Biochemist: A loop isoleucine sticks out of this site on bacterial large ribosomal subunit protein uL18. The binder is an antibody Fv, with its heavy chain (HC) and light chain (LC) each numbered sequentially.

The target is: MKSSKFLARKRRGLKAKYVIKQTNKPRLVVFRSISHIYCQVVQPSSKGDVVIAQASTVEKDLRSKLEGSKVEQAKAIGKLIAERTLNGKVSEIAFDRNGFNYHGRIKALADAAREAGLNF

The starting antibody is: VH: QVQLVQSGAEVKKPGASVKVSCKASGYTFTKYDLNWMRQAPGQGLEWMGWIIPYLGVAKYADKFQGRVTFTLDTSISTAYMELSRLRSDDTAVYYCARENTEQDALLYWGQGTLVTVSS VL: DVVMTQSPLSLPVTLGQPASISCRSSQSFDDSEDPNLLHWYLQKPGQSPQLLIYKLSNRASGVPDRFSGSGSGTDFTLKISRVEAEDVGVYYCMQAVQDPFTFGQGTKLEIK

Co-folded model of the target and the binder:
């Protein structure tokens, strides 16, 4: 039996199973506009994605309280989404940068969410 | 291909309202914010505001606050701008445009909708 | 509100010659979080505006390298090294540093 060809097929199967497993986790999806940042934690289901938590810099109750730079505001949103997600009894998520580069406001949001207790 | 297709030209009387549509295609409608601008004949561009389709939240330039409303129908990937209590100086071409994250700019524009307000 | 002031407002240019358009903001962008959100648009006759230069100096896709942008603080410049017939239209600078987003008055470039 040629073990290298057999192992390559087995590895391809395991990689596909791993990808399926990752897509079934709740996802922290980030959206960034010129002026604002917003995010959701969504869980896949047979009827589509279910929103577990969300946070944004445009929430009416937050607009007057958010201070500092766009990056500092993104940190605040990262902390808030983590608190709301944990209150929904979810701690393990996949981070979905939604095509944005991982720096600036996106990185700040993700780092703050991780510091506040989300695992990813 | 990303495309924004706007409704056709309108002729209105002072005091009426107009509702301009902007149908998006070629991308996930809720992923990007939309902005509305207008351009009076022979004049420059004027920003009217933005709407976040993901959240259904809009912001309007102060000049239009109280007269303009941005709405959505996400089931058909369409945004709407309604301007009420029209005046003759509201005669303009109205544009929708989509933000793009790489450029942090208004990259994709609709073809424009001429609204003429005359007695 | 940030006022964007362009000069000149009318720019007749001979084919093949350079052109330069100035844009000045009423406030310096140097202390803002995104000081480089200054963009240039070209509106060709009968068309919608199209993105030409984004973030001060980056050419949008398909824009020839004869177009360049620069500037900081309150003073920004668009340059065309050699004007061609297809460059005719109205050029707008636009700031997205803060709401409300504002455009310059436009510079009409014509071939003389």
């Amino acid at each position: 039996m040629k073990s290298s060809k057999f192992l390559a097929r087995k590895r391809r199967g395991l990689k596909a199973k791993y990808v399926i497993k990752q897509t079934n986790k709740p996802r922290l999806v980030v959206f960034r506009s010129i002026s604002h940042i917003y995010c959701q934690v969504v869980q896949p289901s047979s009827k589509g994605d279910v929103v577990i938590a969300q946070a944004s810099t445009v929430e009416k109750d937050l607009r007057s309280k958010l201070e500092g730079s766009k990056v500092e505001q993104a940190k605040a949103i990262g902390k808030l989404i983590a608190e709301r997600t944990l209150n929904g009894k979810v701690s393990e998520i996949a981070f979905d940068r939604n095509g944005f580069n991982y720096h600036g406001r996106i990185k700040a949001l993700a780092d703050a969410a991780r510091e506040a207790g989300l695992n990813f | 291909q990303v495309q924004l297709v706007q409704s056709g030209a309108e002729v209105k009387k002072p005091g009426a309202s107009v509702k301009v549509s902007c149908k998006a295609s070629g991308y996930t409608f809720t992923k990007y914010d939309l902005n509305w601008m207008r351009q009076a004949p022979g004049q420059g561009l004027e920003w009217m505001g933005w709407i976040i389709p993901y959240l259904g939240v809009a912001k309007y330039a102060d000049k239009f606050q109280g007269r303009v409303t941005f709405t959505l129908d996400t089931s058909i990937s369409t945004a709407y701008m309604e301007l009420s209590r029209l005046r003759s100086d509201d005669t303009a071409v109205y544009y929708c445009a989509r933000e793009n994250t790489e450029q942090d700019a208004l990259l994709y524009w609709g073809q424009g909708t001429l609204v003429t307000v005359s007695s | 509100d940030v006022v964007m002031t362009q000069s000149p407002l009318s720019l007749p240019v001979t084919l093949g010659q350079p052109a330069s358009i100035s844009c000045r903001s009423s406030q310096s962008f140097d202390d803002s979080e995104d000081p480089n959100l200054l963009h240039w648009y070209l509106q060709k006759p009968g068309q919608s505006p199209q993105l030409l230069i984004y973030k001060l100096s980056n050419r949008a896709s398909g824009v020839p390298d004869r177009f360049s942008g620069s500037g900081s603080g309150t003073d920004f410049t668009l340059k065309i090294s050699r004007v061609e017939a297809e460059d005719v239209g109205v050029y707008y600078c636009m700031q997205a540093v803060q709401d409300p987003f504002t455009f310059g008055q436009g510079t009409k470039l014509e071939i003389k």

How do they meet?

Structural biologist: That residue, target Ile34, lies against HC Glu99, LC Ala96 and LC Phe101. CDR-H2 covers target Phe31, His36, Tyr38 and Val58, while antibody aspartates pair with target Arg32 and Lys70. All these structures and outcomes are computed, so each verdict reflects a predicted interface rather than a laboratory measurement.

Biochemist: What does LC A96Y do?

Structural biologist: The alanine, in CDR-L3, rests against target Ile34. Tyrosine is predicted to impair binding, so the starting design remains the current lead. The variant has no reliable pose, but a phenol ring probably needs more room than this spot offers.

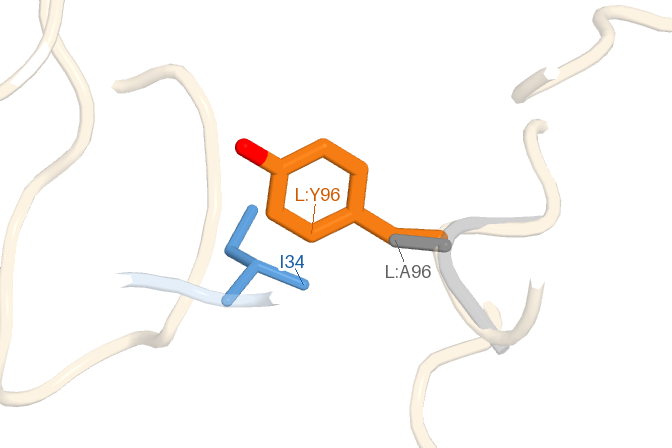
LC A96Y is shown beside target Ile34, with the old side chain gray, the new one orange and the target blue. Here and below, any dashes link polar atoms that lie close in one sampled model; a bond that most other predictions lack is treated as absent in the text.

Biochemist: What about HC D104S together with LC L37I?

Structural biologist: HC Asp104 in CDR-H3 forms a salt bridge with target Arg32, and LC Leu37 in CDR-L1 grazes target Ile34 and Lys70. The pair is predicted to impair binding and is dropped. No dependable structure emerges. Serine's lack of charge is a plausible cause, though neither mutation is tested alone.

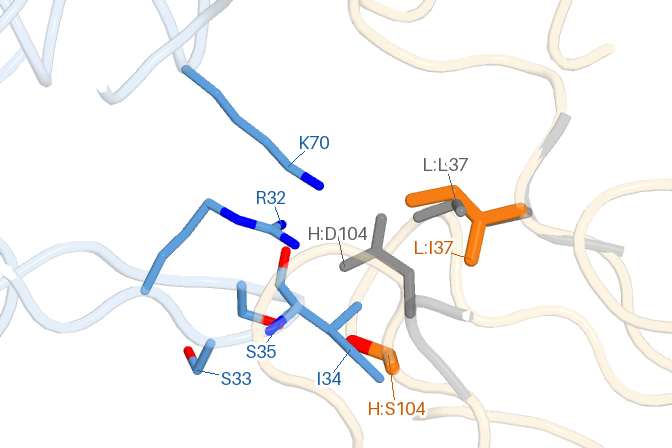
HC D104S and LC L37I appear with target Arg32, Ser33, Ile34, Ser35 and Lys70.

Biochemist: And LC E33D?

Structural biologist: This CDR-L1 glutamate leans on target Ser69. Aspartate is predicted to improve binding, and the variant becomes the current lead. It touches target Ser69 and Lys70, hydrogen bonding to the serine and to the lysine's backbone, although HC Asp33 loses its packing against target Ser33. The shorter side chain may hold the same charge in a better place for those bonds.

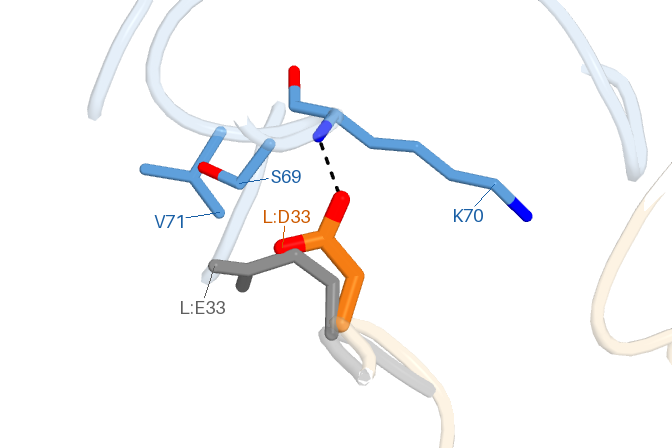
LC E33D is drawn with target Ser69, Lys70 and Val71.

Biochemist: How does HC T101E compare with that lead?

Structural biologist: The CDR-H3 threonine hydrogen bonds to target Arg9, touches target Phe100 and bonds through its backbone to target Arg32. Predicted binding is essentially unchanged, so threonine stays. Glutamate keeps the Arg32 and Phe100 contacts but loses Arg9. Elsewhere, HC Lys31 gains target Asn98 and HC Asp33 packs against target Ser33 again, while HC Val57 leaves target Val58. The gains and losses may cancel.

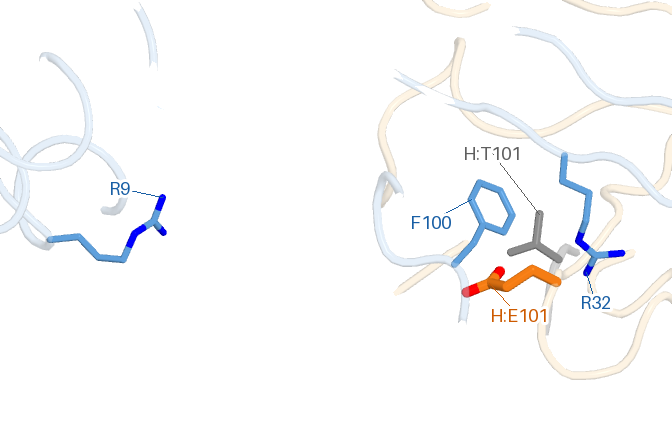
HC T101E is shown with target Arg9, Arg32 and Phe100.

Biochemist: What happens with HC W50Q?

Structural biologist: The tryptophan, in CDR-H2, lies against target His36. The mutation makes little difference to predicted binding and isn't kept. Glutamine hydrogen bonds to the same histidine, so a polar contact apparently can stand in for ring packing.

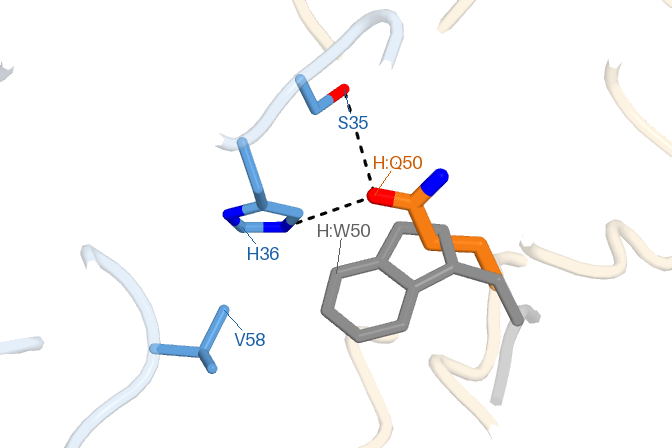
HC W50Q appears with target Ser35, His36 and Val58.

Biochemist: And LC D34Y?

Structural biologist: That CDR-L1 aspartate makes a salt bridge with target Lys70. Replacing it is predicted to impair binding, so it stays. Tyrosine touches target Lys70 and Arg105 and hydrogen bonds to the arginine's side chain and backbone. Beside two basic residues, those additions seem not to repay the lost negative charge.

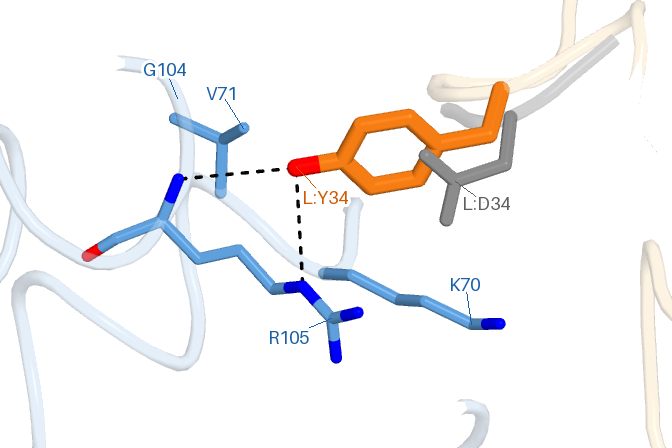
LC D34Y is drawn with target Lys70, Val71, Gly104 and Arg105.

Biochemist: Suppose HC T101Y comes with LC F101N?

Structural biologist: HC Thr101 contacts target Arg9, Arg32 and Phe100, while LC Phe101 in CDR-L3 presses against target Ile34. This variant is predicted to impair binding severely and is set aside. Its placement is too uncertain to give contacts. Asparagine may strip hydrophobic cover from the isoleucine, or tyrosine may crowd its neighbours, but the effects can't be separated.

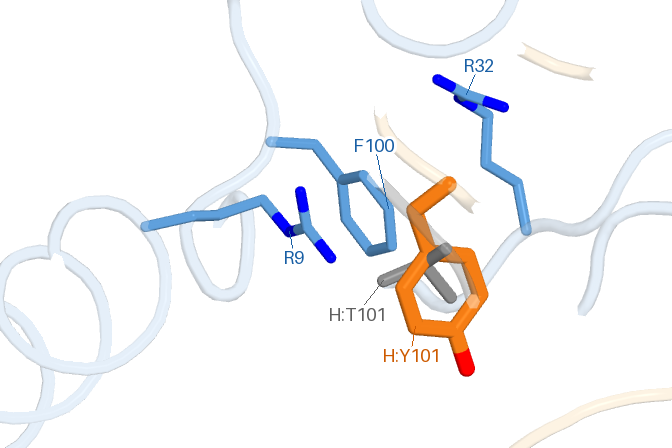
HC T101Y is shown with target Arg9, Arg32 and Phe100.

Biochemist: How does HC V57L fare?

Structural biologist: This CDR-H2 valine meets target Val58. Leucine is predicted to impair binding sharply, and the current lead stands. There is no trustworthy pose, and the contacts don't explain so large an effect from a similar hydrophobic residue.

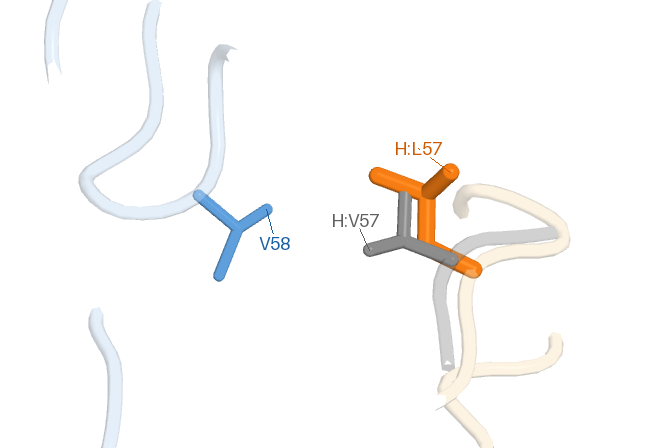
HC V57L appears beside target Val58.

Biochemist: What about LC A96F?

Structural biologist: In the current lead, the alanine only brushes target Ile34 and Lys70. Phenylalanine is predicted to impair binding greatly and is rejected. The complex can't be modelled with confidence, but since tyrosine also does poorly, ring bulk is a likelier problem than tyrosine's hydroxyl. Light contact needn't mean spare room.

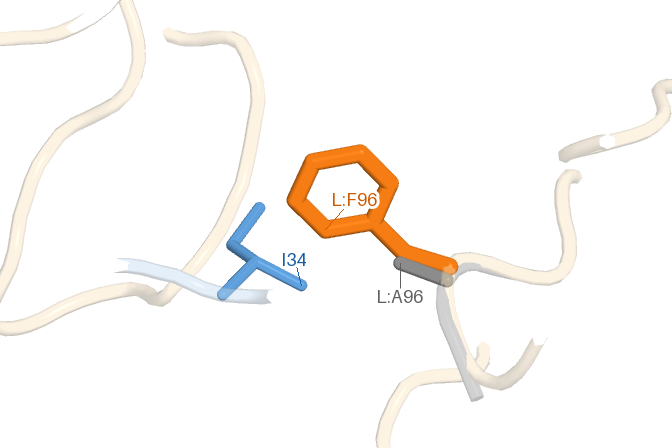
LC A96F is drawn beside target Ile34.

Biochemist: And HC Y54H?

Structural biologist: The CDR-H2 tyrosine touches and hydrogen bonds to target Gln40. With histidine, predicted binding holds level, so the lead doesn't change. The smaller ring keeps both interactions and also meets target Phe31 and Tyr38, suggesting that either polar aromatic serves about equally.

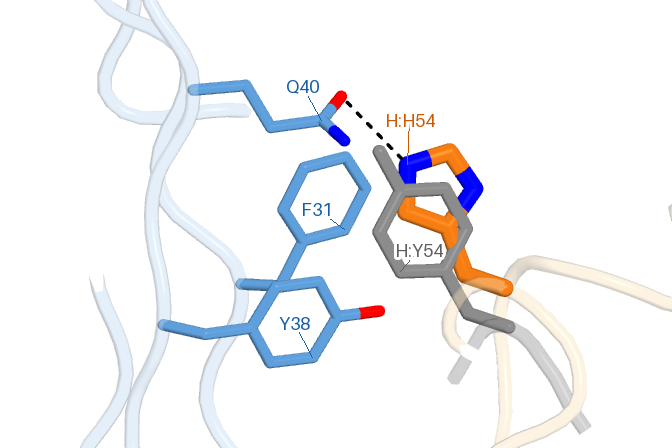
HC Y54H is shown with target Phe31, Tyr38 and Gln40.

Biochemist: What does HC V57F do?

Structural biologist: Again, the valine's partner is target Val58. Binding is predicted to stay about the same, and valine is retained. Phenylalanine keeps that contact and reaches target Arg63, while LC Ala96 settles against target Ile34. Size alone therefore can't explain the leucine result, though side-chain shape might matter.

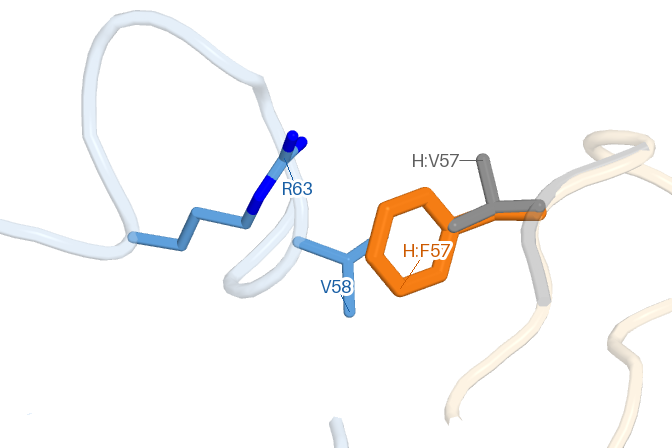
HC V57F appears with target Val58 and Arg63.

Biochemist: How about HC E102F?

Structural biologist: This CDR-H3 glutamate hydrogen bonds to target Ser3 and lies along target Lys5 and Phe6. The mutation is predicted to impair binding heavily and isn't carried forward. No clear pose results, but phenylalanine can't make that hydrogen bond, and an acid probably suits the target's basic N-terminal stretch better.

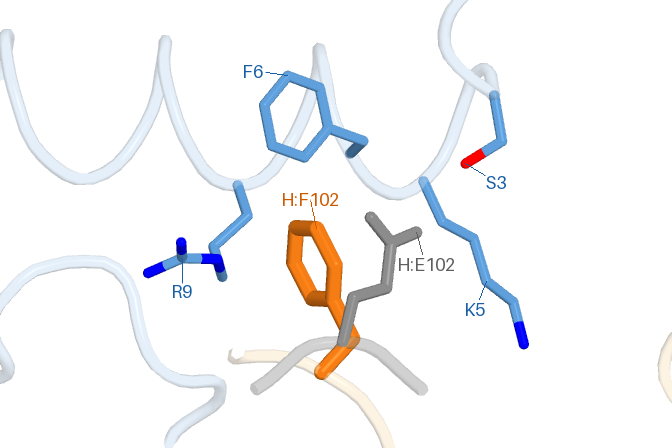
HC E102F is drawn with target Ser3, Lys5, Phe6 and Arg9.

Biochemist: And HC D33R combined with LC D34K?

Structural biologist: HC Asp33 in CDR-H1 hydrogen bonds to target Ser33, and LC Asp34 pairs with target Lys70. Together the mutations are predicted to impair binding severely, so both aspartates remain. The new contacts are uncertain. Two charge reversals facing a basic surface probably cause repulsion, though their individual shares are unknown.

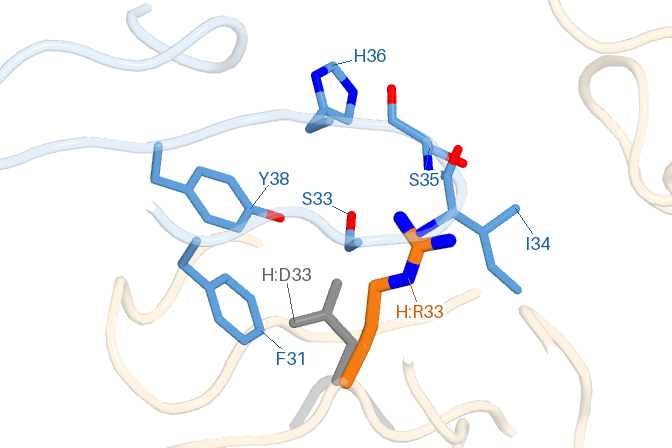
HC D33R is shown with target Phe31, Ser33, Ile34, Ser35, His36 and Tyr38.

Biochemist: What comes of HC Y54L with LC P35G?

Structural biologist: HC Tyr54 engages target Gln40, whereas LC Pro35 in CDR-L1 has no consistent target contact. The pair is predicted to improve binding, and both join the current lead. Leucine trades Gln40 for the rings of target Phe31 and Tyr38, a reasonable hydrophobic match. Glycine makes no lasting contact either, but neighbouring LC Asp34 gains a salt bridge with target Arg32, perhaps because the loop is freer. Either mutation, or both, could be responsible.

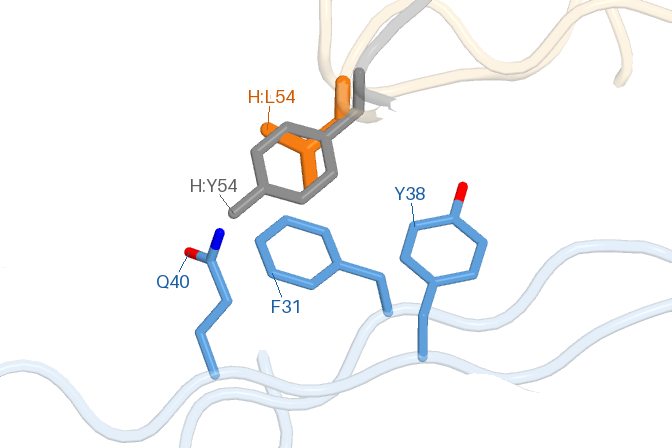
HC Y54L appears with target Phe31, Tyr38 and Gln40.

Biochemist: And HC I52S?

Structural biologist: The isoleucine, in CDR-H2, sits against target Tyr38 and Val58. Serine is predicted to improve binding, making this variant the current lead. It only skims target His36, but HC Asp33 now touches and hydrogen bonds to that histidine, giving up a bond to target Tyr38. LC Asp34 gains a bond to the backbone of target Arg105 and loses its bridge to target Arg32, and LC Asp33 loses a bond to the backbone of target Val71. Removing bulk may let the antibody settle differently.

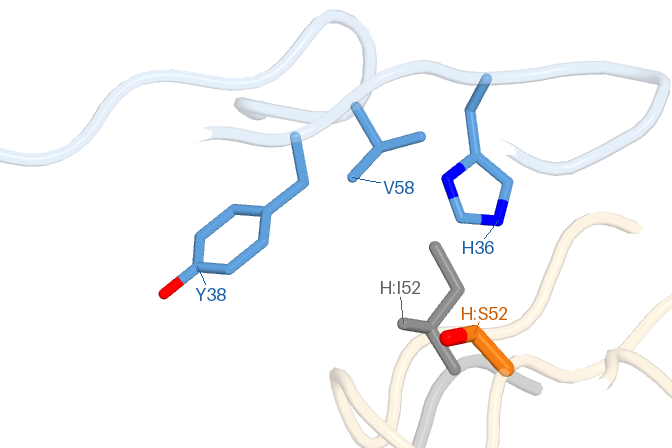
HC I52S is drawn with target His36, Tyr38 and Val58.

Biochemist: Which design comes out best overall?

Structural biologist: That one, carrying HC I52S and Y54L with LC E33D and P35G. The combination is predicted to improve binding greatly over the start, and its modelled interface is moderately confident.

Its sequence is: VH: QVQLVQSGAEVKKPGASVKVSCKASGYTFTKYDLNWMRQAPGQGLEWMGWISPLLGVAKYADKFQGRVTFTLDTSISTAYMELSRLRSDDTAVYYCARENTEQDALLYWGQGTLVTVSS VL: DVVMTQSPLSLPVTLGQPASISCRSSQSFDDSDDGNLLHWYLQKPGQSPQLLIYKLSNRASGVPDRFSGSGSGTDFTLKISRVEAEDVGVYYCMQAVQDPFTFGQGTKLEIK

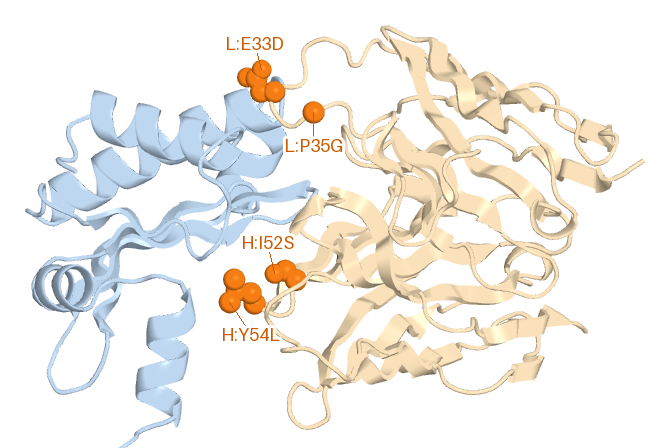
The whole final complex shows the target in pale blue and the antibody in pale orange, with side chains that differ from the start as orange spheres.

Biochemist: So what does this target want from a binder?

Structural biologist: The predictions favor a snug fit around target Ile34, with hydrophobic LC Phe101 against it, HC Glu99 bonding to its backbone, and a small residue like LC Ala96 nearby. Hydrogen bonds flank that centre, from HC Asp33 to target Ser33 and His36, and from LC Asp99 and HC Trp50 to target Ser35.

They also favor acids facing the basic residues. HC Asp104 pairs with target Arg32, and LC Asp34 with target Arg105 in the best design, or Lys70 earlier. At LC position 33, aspartate is preferred to glutamate.

In CDR-H2, HC Leu54 and Leu55 cover the target's Phe31 and Tyr38 patch and HC Val57 meets target Val58, while small serine beats isoleucine at HC position 52. HC W50Q, Y54H, V57F and T101E are each tolerated without predicted gain.

The predictions argue against aromatics in place of LC Ala96, LC Asp34 or HC Glu102, and against leucine at HC position 57. Reversing the aspartates' charges or replacing HC Asp104 or LC Phe101 also looks risky, though that evidence comes only from paired mutations.